Engineer: A glutamate on one strand of the target meets two tyrosines of our starting nanobody. The target is an Immunity protein 63 domain-containing protein from Streptomycetaceae.

Target: MALEVSPELREILREPFGGGEGNPGFSFREIEFIIADRKLLLVGVAKISYQGSDETWRIPLSFEEEDYRAALASSPRPALEWFAMVVRENVIEWWHTRRLEPNMPFPARRLA

Starting nanobody: EVQLVESGGGLVQAGGSLRLSCVASGIYDEDSYMAWYRQPPGNERDWVATIPGVTTIYADSVKGRFTVSRDNAKNTLYLQMNSLEPEDTATYYCWDLDRLIWGQGTLVTVSS

Backbone model:
């Protein structure tokens, strides 16, 4: 049984996000999607720009099947956009806390 | 500049075994994010296994047959492939997500 993440989701997520007052700007340089053991592991390498400073981080997120079903190859565009919003909200929330969040299977790592 | 070099590919009979190596020119630690991918002839690259931290995650098609190990002292990632099938025929690549680099690949051909 081969489940695949929609290729369109990667393109949606490549759009920069954040950058409003109080938030850094984010852009993914790379995103790896792995479905295994009924979970989606999403690992992004993101450039984070805040107050004239740039950092690069590897940020992992894990989603259960009830959530990642929206990201599958068969999903319509609005479901993909909803899932992308969830991903972005989780990344932003992580930035503000800088702690291991419940849906992070291992810590984020600063790469640069 | 870090480079990855795969080796150990070749021609093997169905049911046989091979061990692939991926040697990096840089320093790895146990938190480095590495993966094996393969590209069957005429197809896109498929994920094989990922090592996030200390736990390895495998694609369903190789689980129980392939084993990944890491020797950080030698900057080497291994893929032990057992019970090979003709469907395992592919160019195998190692992938370093932290540095966004691919190796050159090593060809594995499994004959009936």
């Amino acid at each position: 049984m081969a489940l695949e993440v929609s290729p369109e989701l990667r393109e949606i997520l490549r759009e920069p996000f954040g950058g409003g007052e109080g938030n850094p700007g984010f852009s993914f340089r790379e995103i790896e999607f792995i479905i295994a053991d009924r979970k989606l592991l999403l690992v992004g390498v993101a450039k984070i720009s805040y107050q004239g400073s740039d950092e690069t981080w590897r940020i992992p997120l894990s989603f259960e099947e009830e959530d990642y079903r929206a990201a599958l190859a068969s999903s319509p565009r609005p479901a993909l956009e909803w899932f992308a919003m969830v991903v972005r909200e989780n990344v932003i929330e992580w930035w503000h806390t800088r702690r291991l969040e419940p849906n992070m299977p291992f810590p984020a790592r600063r790469l640069a | 500049e870090v480079q990855l070099v795969e080796s150990g590919g070749g021609l093997v009979q169905a049911g046989g075994s091979l061990r692939l190596s991926c040697v990096a020119s840089g320093i790895y630690d146990e938190d480095s994010y590495m993966a094996w991918y393969r590209q069957p002839p005429g197809n896109e690259r498929d994920w094989v296994a990922t090592i996030p931290g200390v736990t390895t995650i495998y694609a369903d098609s190789v689980k129980g047959r392939f084993t990944v190990s890491r020797d950080n002292a030698k900057n080497t990632l291994y893929l032990q492939m057992n019970s090979l099938e003709p469907e395992d025929t592919a160019t195998y690549y190692c992938w370093d997500l932290d540095r966004l680099i691919w190796g050159q690949g090593t060809l594995v051909t499994v004959s009936s």

Analyst: That is target Glu32, hydrogen-bonded to binder Tyr33 and Tyr37. Numbering runs sequentially along each chain, not by an antibody scheme. All structures and binding outcomes here are computed, not measured.

Engineer: The first round is Tyr33Val/Thr50Asn. What do those binder residues touch?

Analyst: Tyr33 in CDR1 lies against target Glu32, Val43, Arg58 and Phe106, and Thr50 in CDR2 against Ile34. Predicted affinity is far lower. No reliable complex emerges, and the two effects cannot be separated.

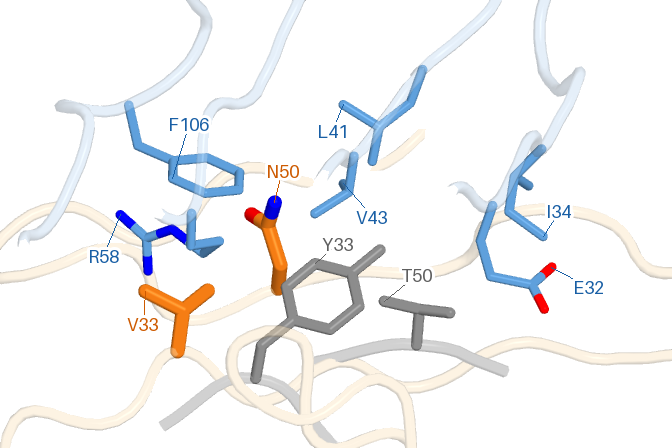
Tyr33Val/Thr50Asn near target Glu32, Ile34 and Phe106, with old side chains gray, new ones orange and target residues blue. Each close-up shows one of several predicted models, with close polar atoms joined by dashes; the text follows the consensus of the predictions, so the two can differ.

Engineer: And Tyr33Met alone, replacing that same ring?

Analyst: It is a far poorer predicted binder, with no dependable placement. Methionine is hydrophobic, but probably cannot replace the flat ring and its hydroxyl bond to target Glu32.

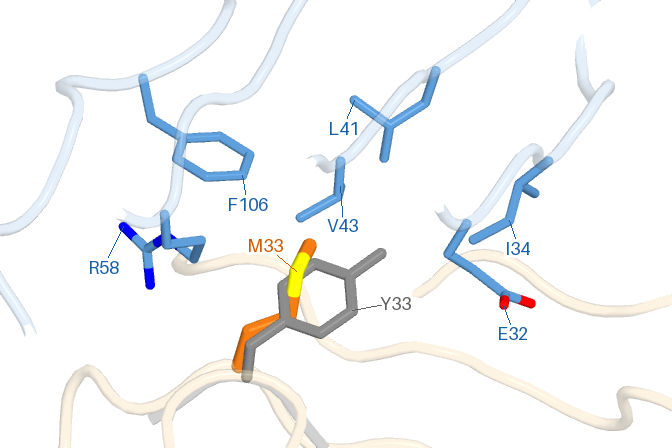
Tyr33Met near target Glu32, Val43, Arg58 and Phe106.

Engineer: What about Tyr28Ile/Leu100Ile?

Analyst: Tyr28 in CDR1 has no persistent contact, while Leu100 in CDR3 rests on target Arg29 and Glu30. The pair is predicted to be beneficial and is carried forward. Ile28 stays uninvolved, Ile100 keeps both neighbours, and binder Asp31 now leans on target Arg109. Neither substitution can be credited alone.

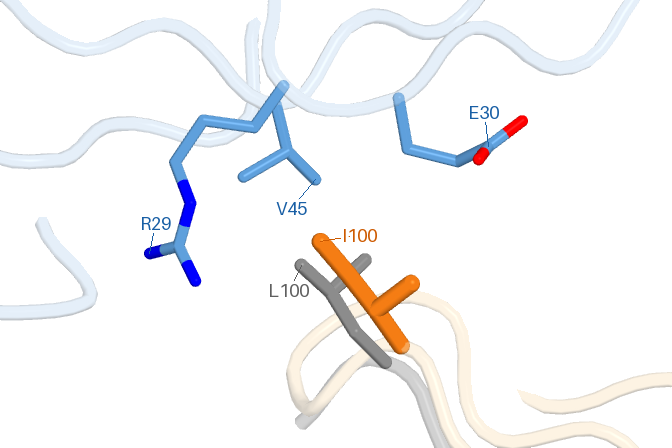
Leu100Ile beside target Arg29, Glu30 and Val45.

Engineer: How does Asp31Tyr/Tyr33Asp/Asp98Asn fare?

Analyst: Besides Tyr33, this changes Asp31, with backbone hydrogen bonds to target Arg58 and Arg109, and Asp98, which touches target Leu111 and forms a salt bridge with Arg58. Predicted affinity is much lower, and the docking is uncertain. Losing the ring and an ion pair could both contribute.

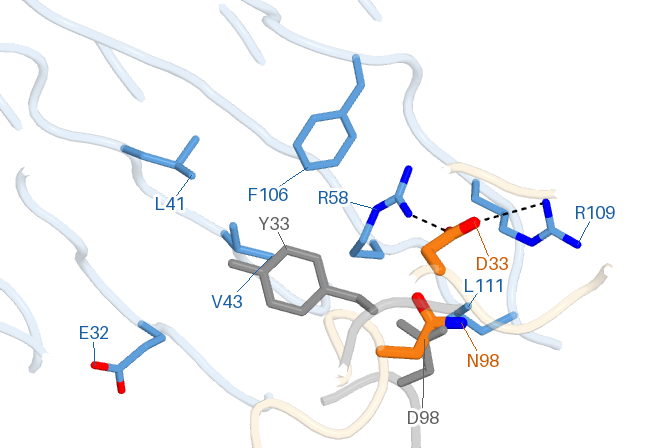
Tyr33Asp/Asp98Asn near target Glu32, Arg58 and Leu111.

Engineer: And Ser32Gly in the binder?

Analyst: This CDR1 serine only grazes target Arg58 and Arg109. The substitution is predicted to be deleterious. Glycine grazes them too, while binder Asp31 trades its backbone bond to target Arg109 for a salt bridge, perhaps reflecting a shifted loop.

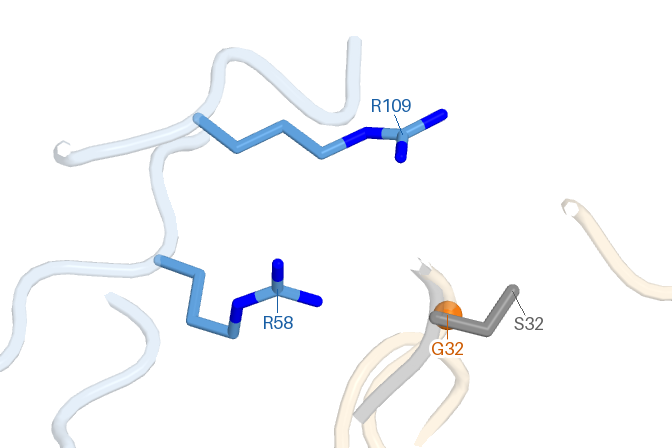
Ser32Gly beside target Arg58 and Arg109.

Engineer: What happens with Asp31Glu/Ser32Glu/Ile57Leu?

Analyst: The first two sit by those arginines, and Ile57 in CDR2 brushes target Ala36 and Leu41. This is a better predicted binder and becomes the best design so far. Glu31 keeps the backbone bonds, and the other two remain marginal. Extra negative charge near the arginines may help, but the contacts offer no clear explanation.

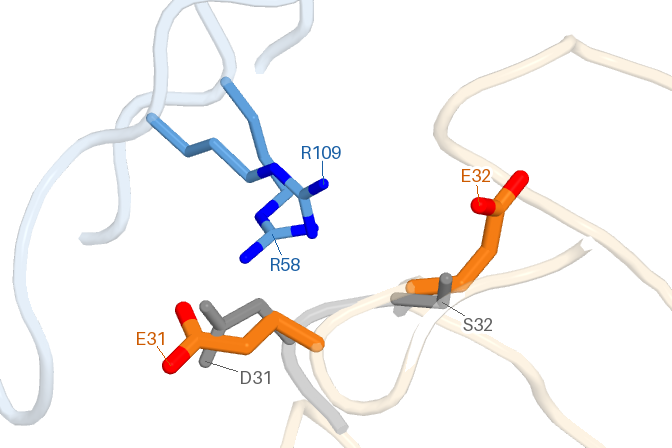
Asp31Glu/Ser32Glu beside target Arg58 and Arg109.

Engineer: Then Glu32Gly, on the binder?

Analyst: That glutamate only skims the two target arginines. Predicted affinity is about the same, so it stays. With glycine, binder Glu31 gains a salt bridge to target Arg109, and binder Val54 and Thr55 replace Pro52 against target Phe106. Glycine's earlier cost apparently depends on context.

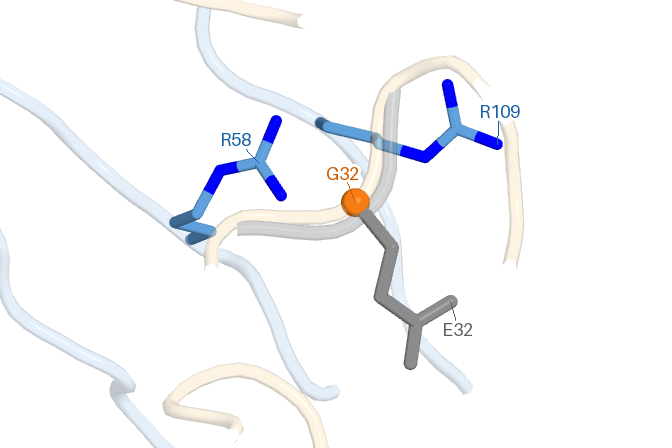
Glu32Gly beside target Arg58 and Arg109.

Engineer: What of Asp29Gln/Glu31Lys/Leu97Thr?

Analyst: Asp29 pairs with target Arg109, Glu31 has backbone bonds to both arginines, and Leu97 in CDR3 covers target Glu30, Val43 and Val45. The combination is predicted to be strongly deleterious, leaving no trustworthy complex. Plausibly, a more positive CDR1 suits the arginines poorly, and threonine covers the valines less well.

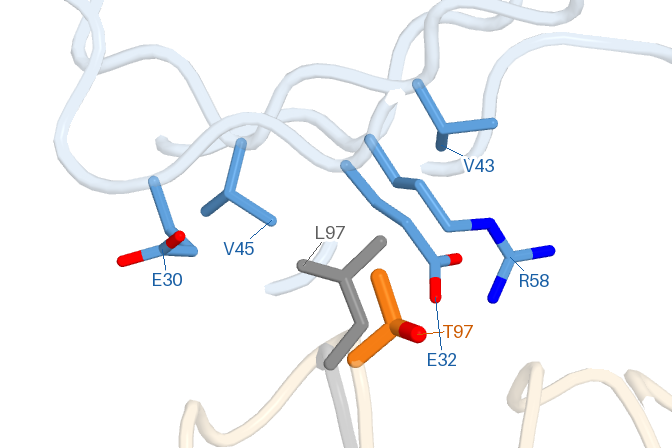
Leu97Thr laid onto the earlier design's pose, near target Glu30, Val43 and Val45.

Engineer: And Glu31Gln?

Analyst: Glu31 holds those backbone bonds to target Arg58 and Arg109. The substitution is predicted to be neutral and is not kept. Glutamine preserves both bonds and rests against Arg109, suggesting that this position's charge is dispensable.

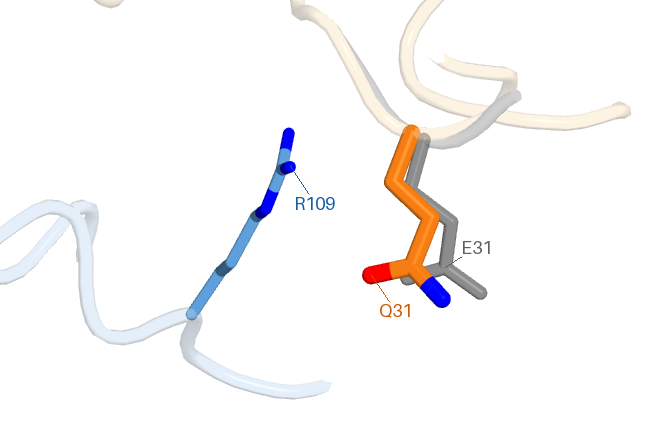
Glu31Gln beside target Arg109.

Engineer: How about Glu32Tyr/Asp98Leu?

Analyst: Binder Glu32 is peripheral, whereas Asp98 touches target Leu111 and pairs with Arg58. This is a much poorer predicted binder, without a settled arrangement. The lost salt bridge is a likely cause, though the bulky tyrosine may contribute.

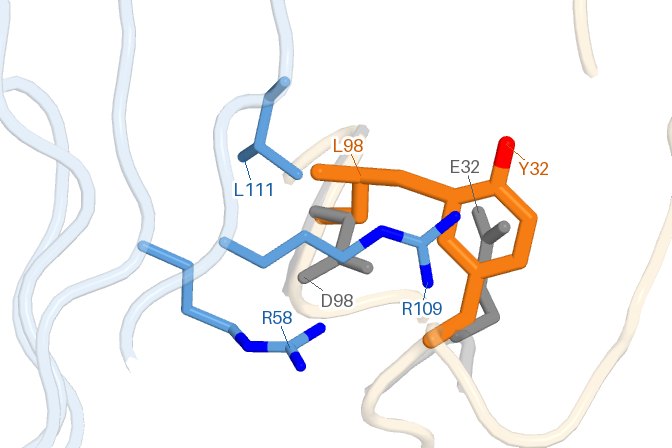
Glu32Tyr/Asp98Leu laid onto the earlier design's pose, near target Arg58, Arg109 and Leu111.

Engineer: What does the round with Leu97Gly/Ile100His show?

Analyst: Leu97 covers target Glu30, Val43 and Val45, and Ile100 meets Arg29 and Glu30. Predicted affinity is far lower. Gly97 makes no lasting contact, His100 only brushes target Glu30, and binder Trp95 loses its hold on that residue. New contacts from binder Glu32 and Leu57 apparently cannot offset the lost CDR3 packing.

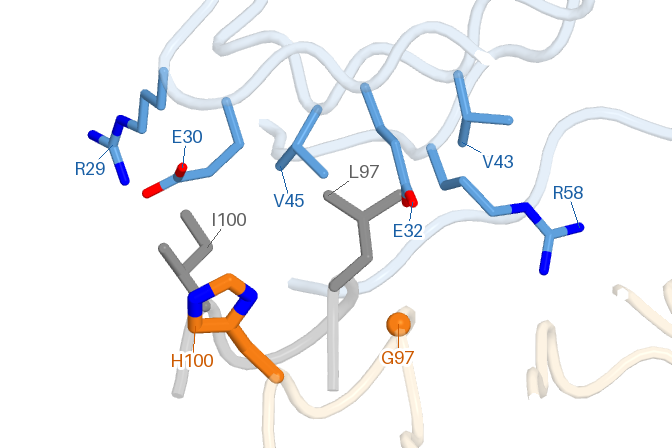
Leu97Gly/Ile100His near target Arg29, Glu30, Val43 and Val45.

Engineer: And Glu32Phe/Ile100Tyr?

Analyst: Binder Glu32 skims target Arg58 and Arg109, and Ile100 lies on Arg29 and Glu30. The pair is predicted to be strongly deleterious. With no credible docking, crowding by either new ring is only a guess.

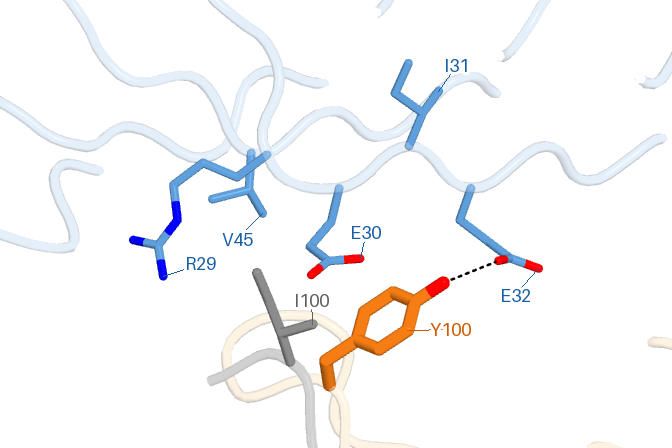
Ile100Tyr near target Arg29, Glu30 and Val45.

Engineer: What about Tyr33Glu?

Analyst: The tyrosine bonds to target Glu32 and contacts Val43, Arg58 and Phe106. Predicted affinity is much lower, and the binder has no reliable position. The substitution removes the ring and probably sets one carboxylate against another.

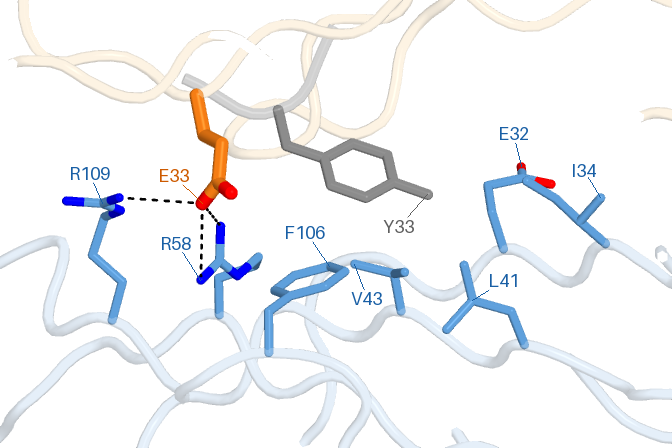
Tyr33Glu near target Glu32, Val43, Arg58 and Phe106.

Engineer: How does Glu32Lys/Leu97Thr/Ile100Thr do?

Analyst: It replaces the acid near target Arg58 and Arg109 and the aliphatic pair over target Arg29, Glu30, Val43 and Val45. The result is a far poorer predicted binder with no well-defined complex. Charge repulsion and reduced hydrophobic cover are both plausible.

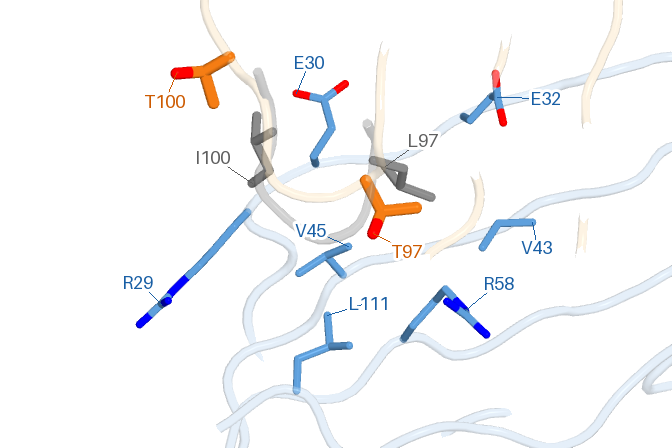
Leu97Thr/Ile100Thr laid onto the earlier design's pose, near target Arg29, Glu30, Val43 and Val45.

Engineer: And Tyr33His/Leu97Gly/Ile100Pro?

Analyst: Tyr33 and Leu97 share target Val43, while Leu97 and Ile100 share target Glu30. Predicted affinity is far lower, with the placement unresolved. Three packing side chains change together, and proline may also distort CDR3.

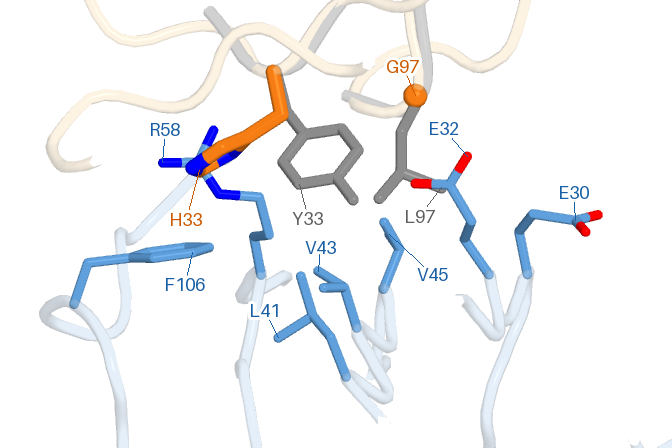
Tyr33His/Leu97Gly laid onto the earlier design's pose, near target Glu32, Val43 and Val45.

Engineer: What follows from Glu31Tyr/Tyr33Val?

Analyst: Glu31 has backbone bonds to target Arg58 and Arg109, and Tyr33 bonds to target Glu32. The pair is predicted to be strongly deleterious. Tyr31 touches target Pro107 but loses the Arg109 bond. Val33 still meets target Arg58 and Phe106, but seems too short to reach Glu32 or Val43.

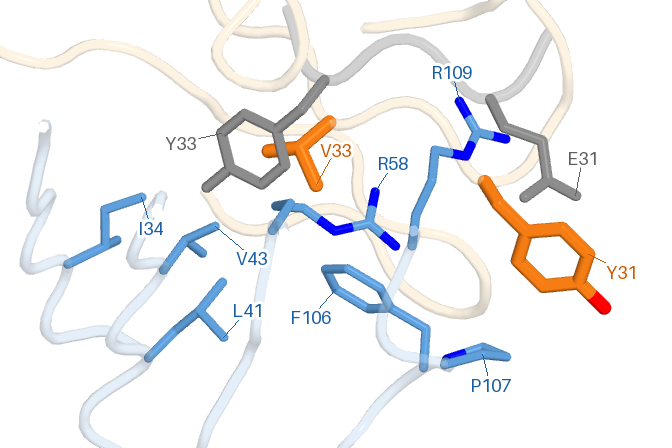
Glu31Tyr/Tyr33Val near target Arg58, Phe106, Pro107 and Arg109.

Engineer: And Pro52Val?

Analyst: Pro52 in CDR2 sits against target Phe106. Predicted affinity is higher, making this the best design so far. Valine keeps that contact, binder Trp95 gains a hydrogen bond to target Glu32, and Leu97 now reaches target Glu32 and Arg58. Replacing the rigid proline may let the whole face settle more closely.

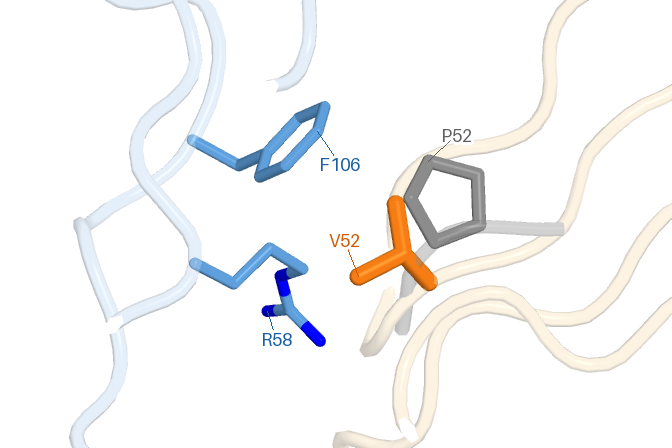
Pro52Val near target Arg58 and Phe106.

Engineer: What about Ile100Asp?

Analyst: Ile100 lies along target Arg29 and Glu30. The variant is a poorer predicted binder. Aspartate brings its negative charge close to target Glu30, and binder Tyr33 loses its hydrogen bond to target Glu32. These costs probably outweigh a new backbone bond between binder Asp98 and target Arg29.

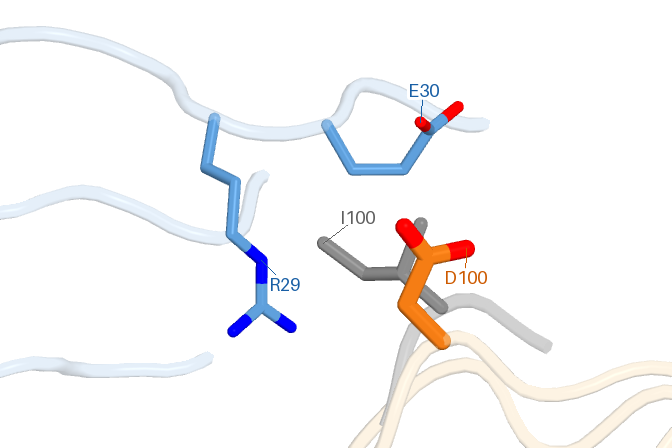
Ile100Asp beside target Arg29 and Glu30.

Engineer: Which design is best overall?

Analyst: The one carrying Tyr28Ile/Asp31Glu/Ser32Glu/Pro52Val/Ile57Leu/Leu100Ile, a far better predicted binder than the start.

Its sequence: EVQLVESGGGLVQAGGSLRLSCVASGIIDEEEYMAWYRQPPGNERDWVATIVGVTTLYADSVKGRFTVSRDNAKNTLYLQMNSLEPEDTATYYCWDLDRIIWGQGTLVTVSS

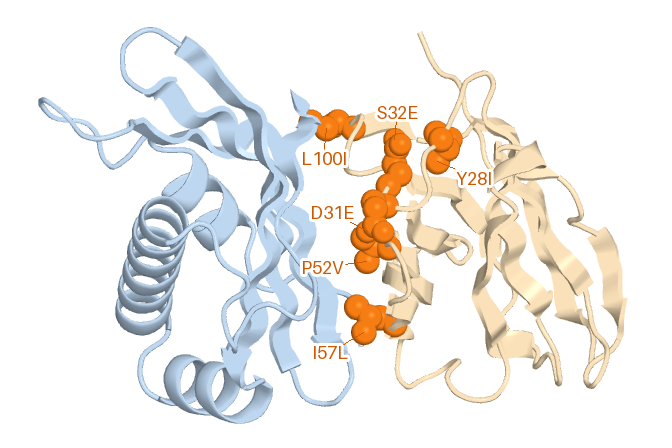
The final complex, with the target pale blue, the binder pale orange and side chains that differ from the start as orange spheres.

Engineer: So what does this target want from a binder?

Analyst: The predictions favor aromatic hydrogen-bond donors around target Glu32: binder Tyr33, Tyr37 and Trp95, though only Tyr33 is tested by substitution. They favor aliphatic side chains nearby, with Leu97 over target Val43 and Val45, Ile100 along target Arg29 and Glu30, and Val52 against target Phe106.

Binder Asp29 and Asp98 supply acids for the target's Arg58 and Arg109 patch, although they, like Leu97, change only in combinations. Binder position 31 seems to work through backbone bonds and accepts glutamine. The predictions argue against replacing Tyr33 or putting an acid at 100 and, less directly, against shrinking Leu97 or removing those salt bridges.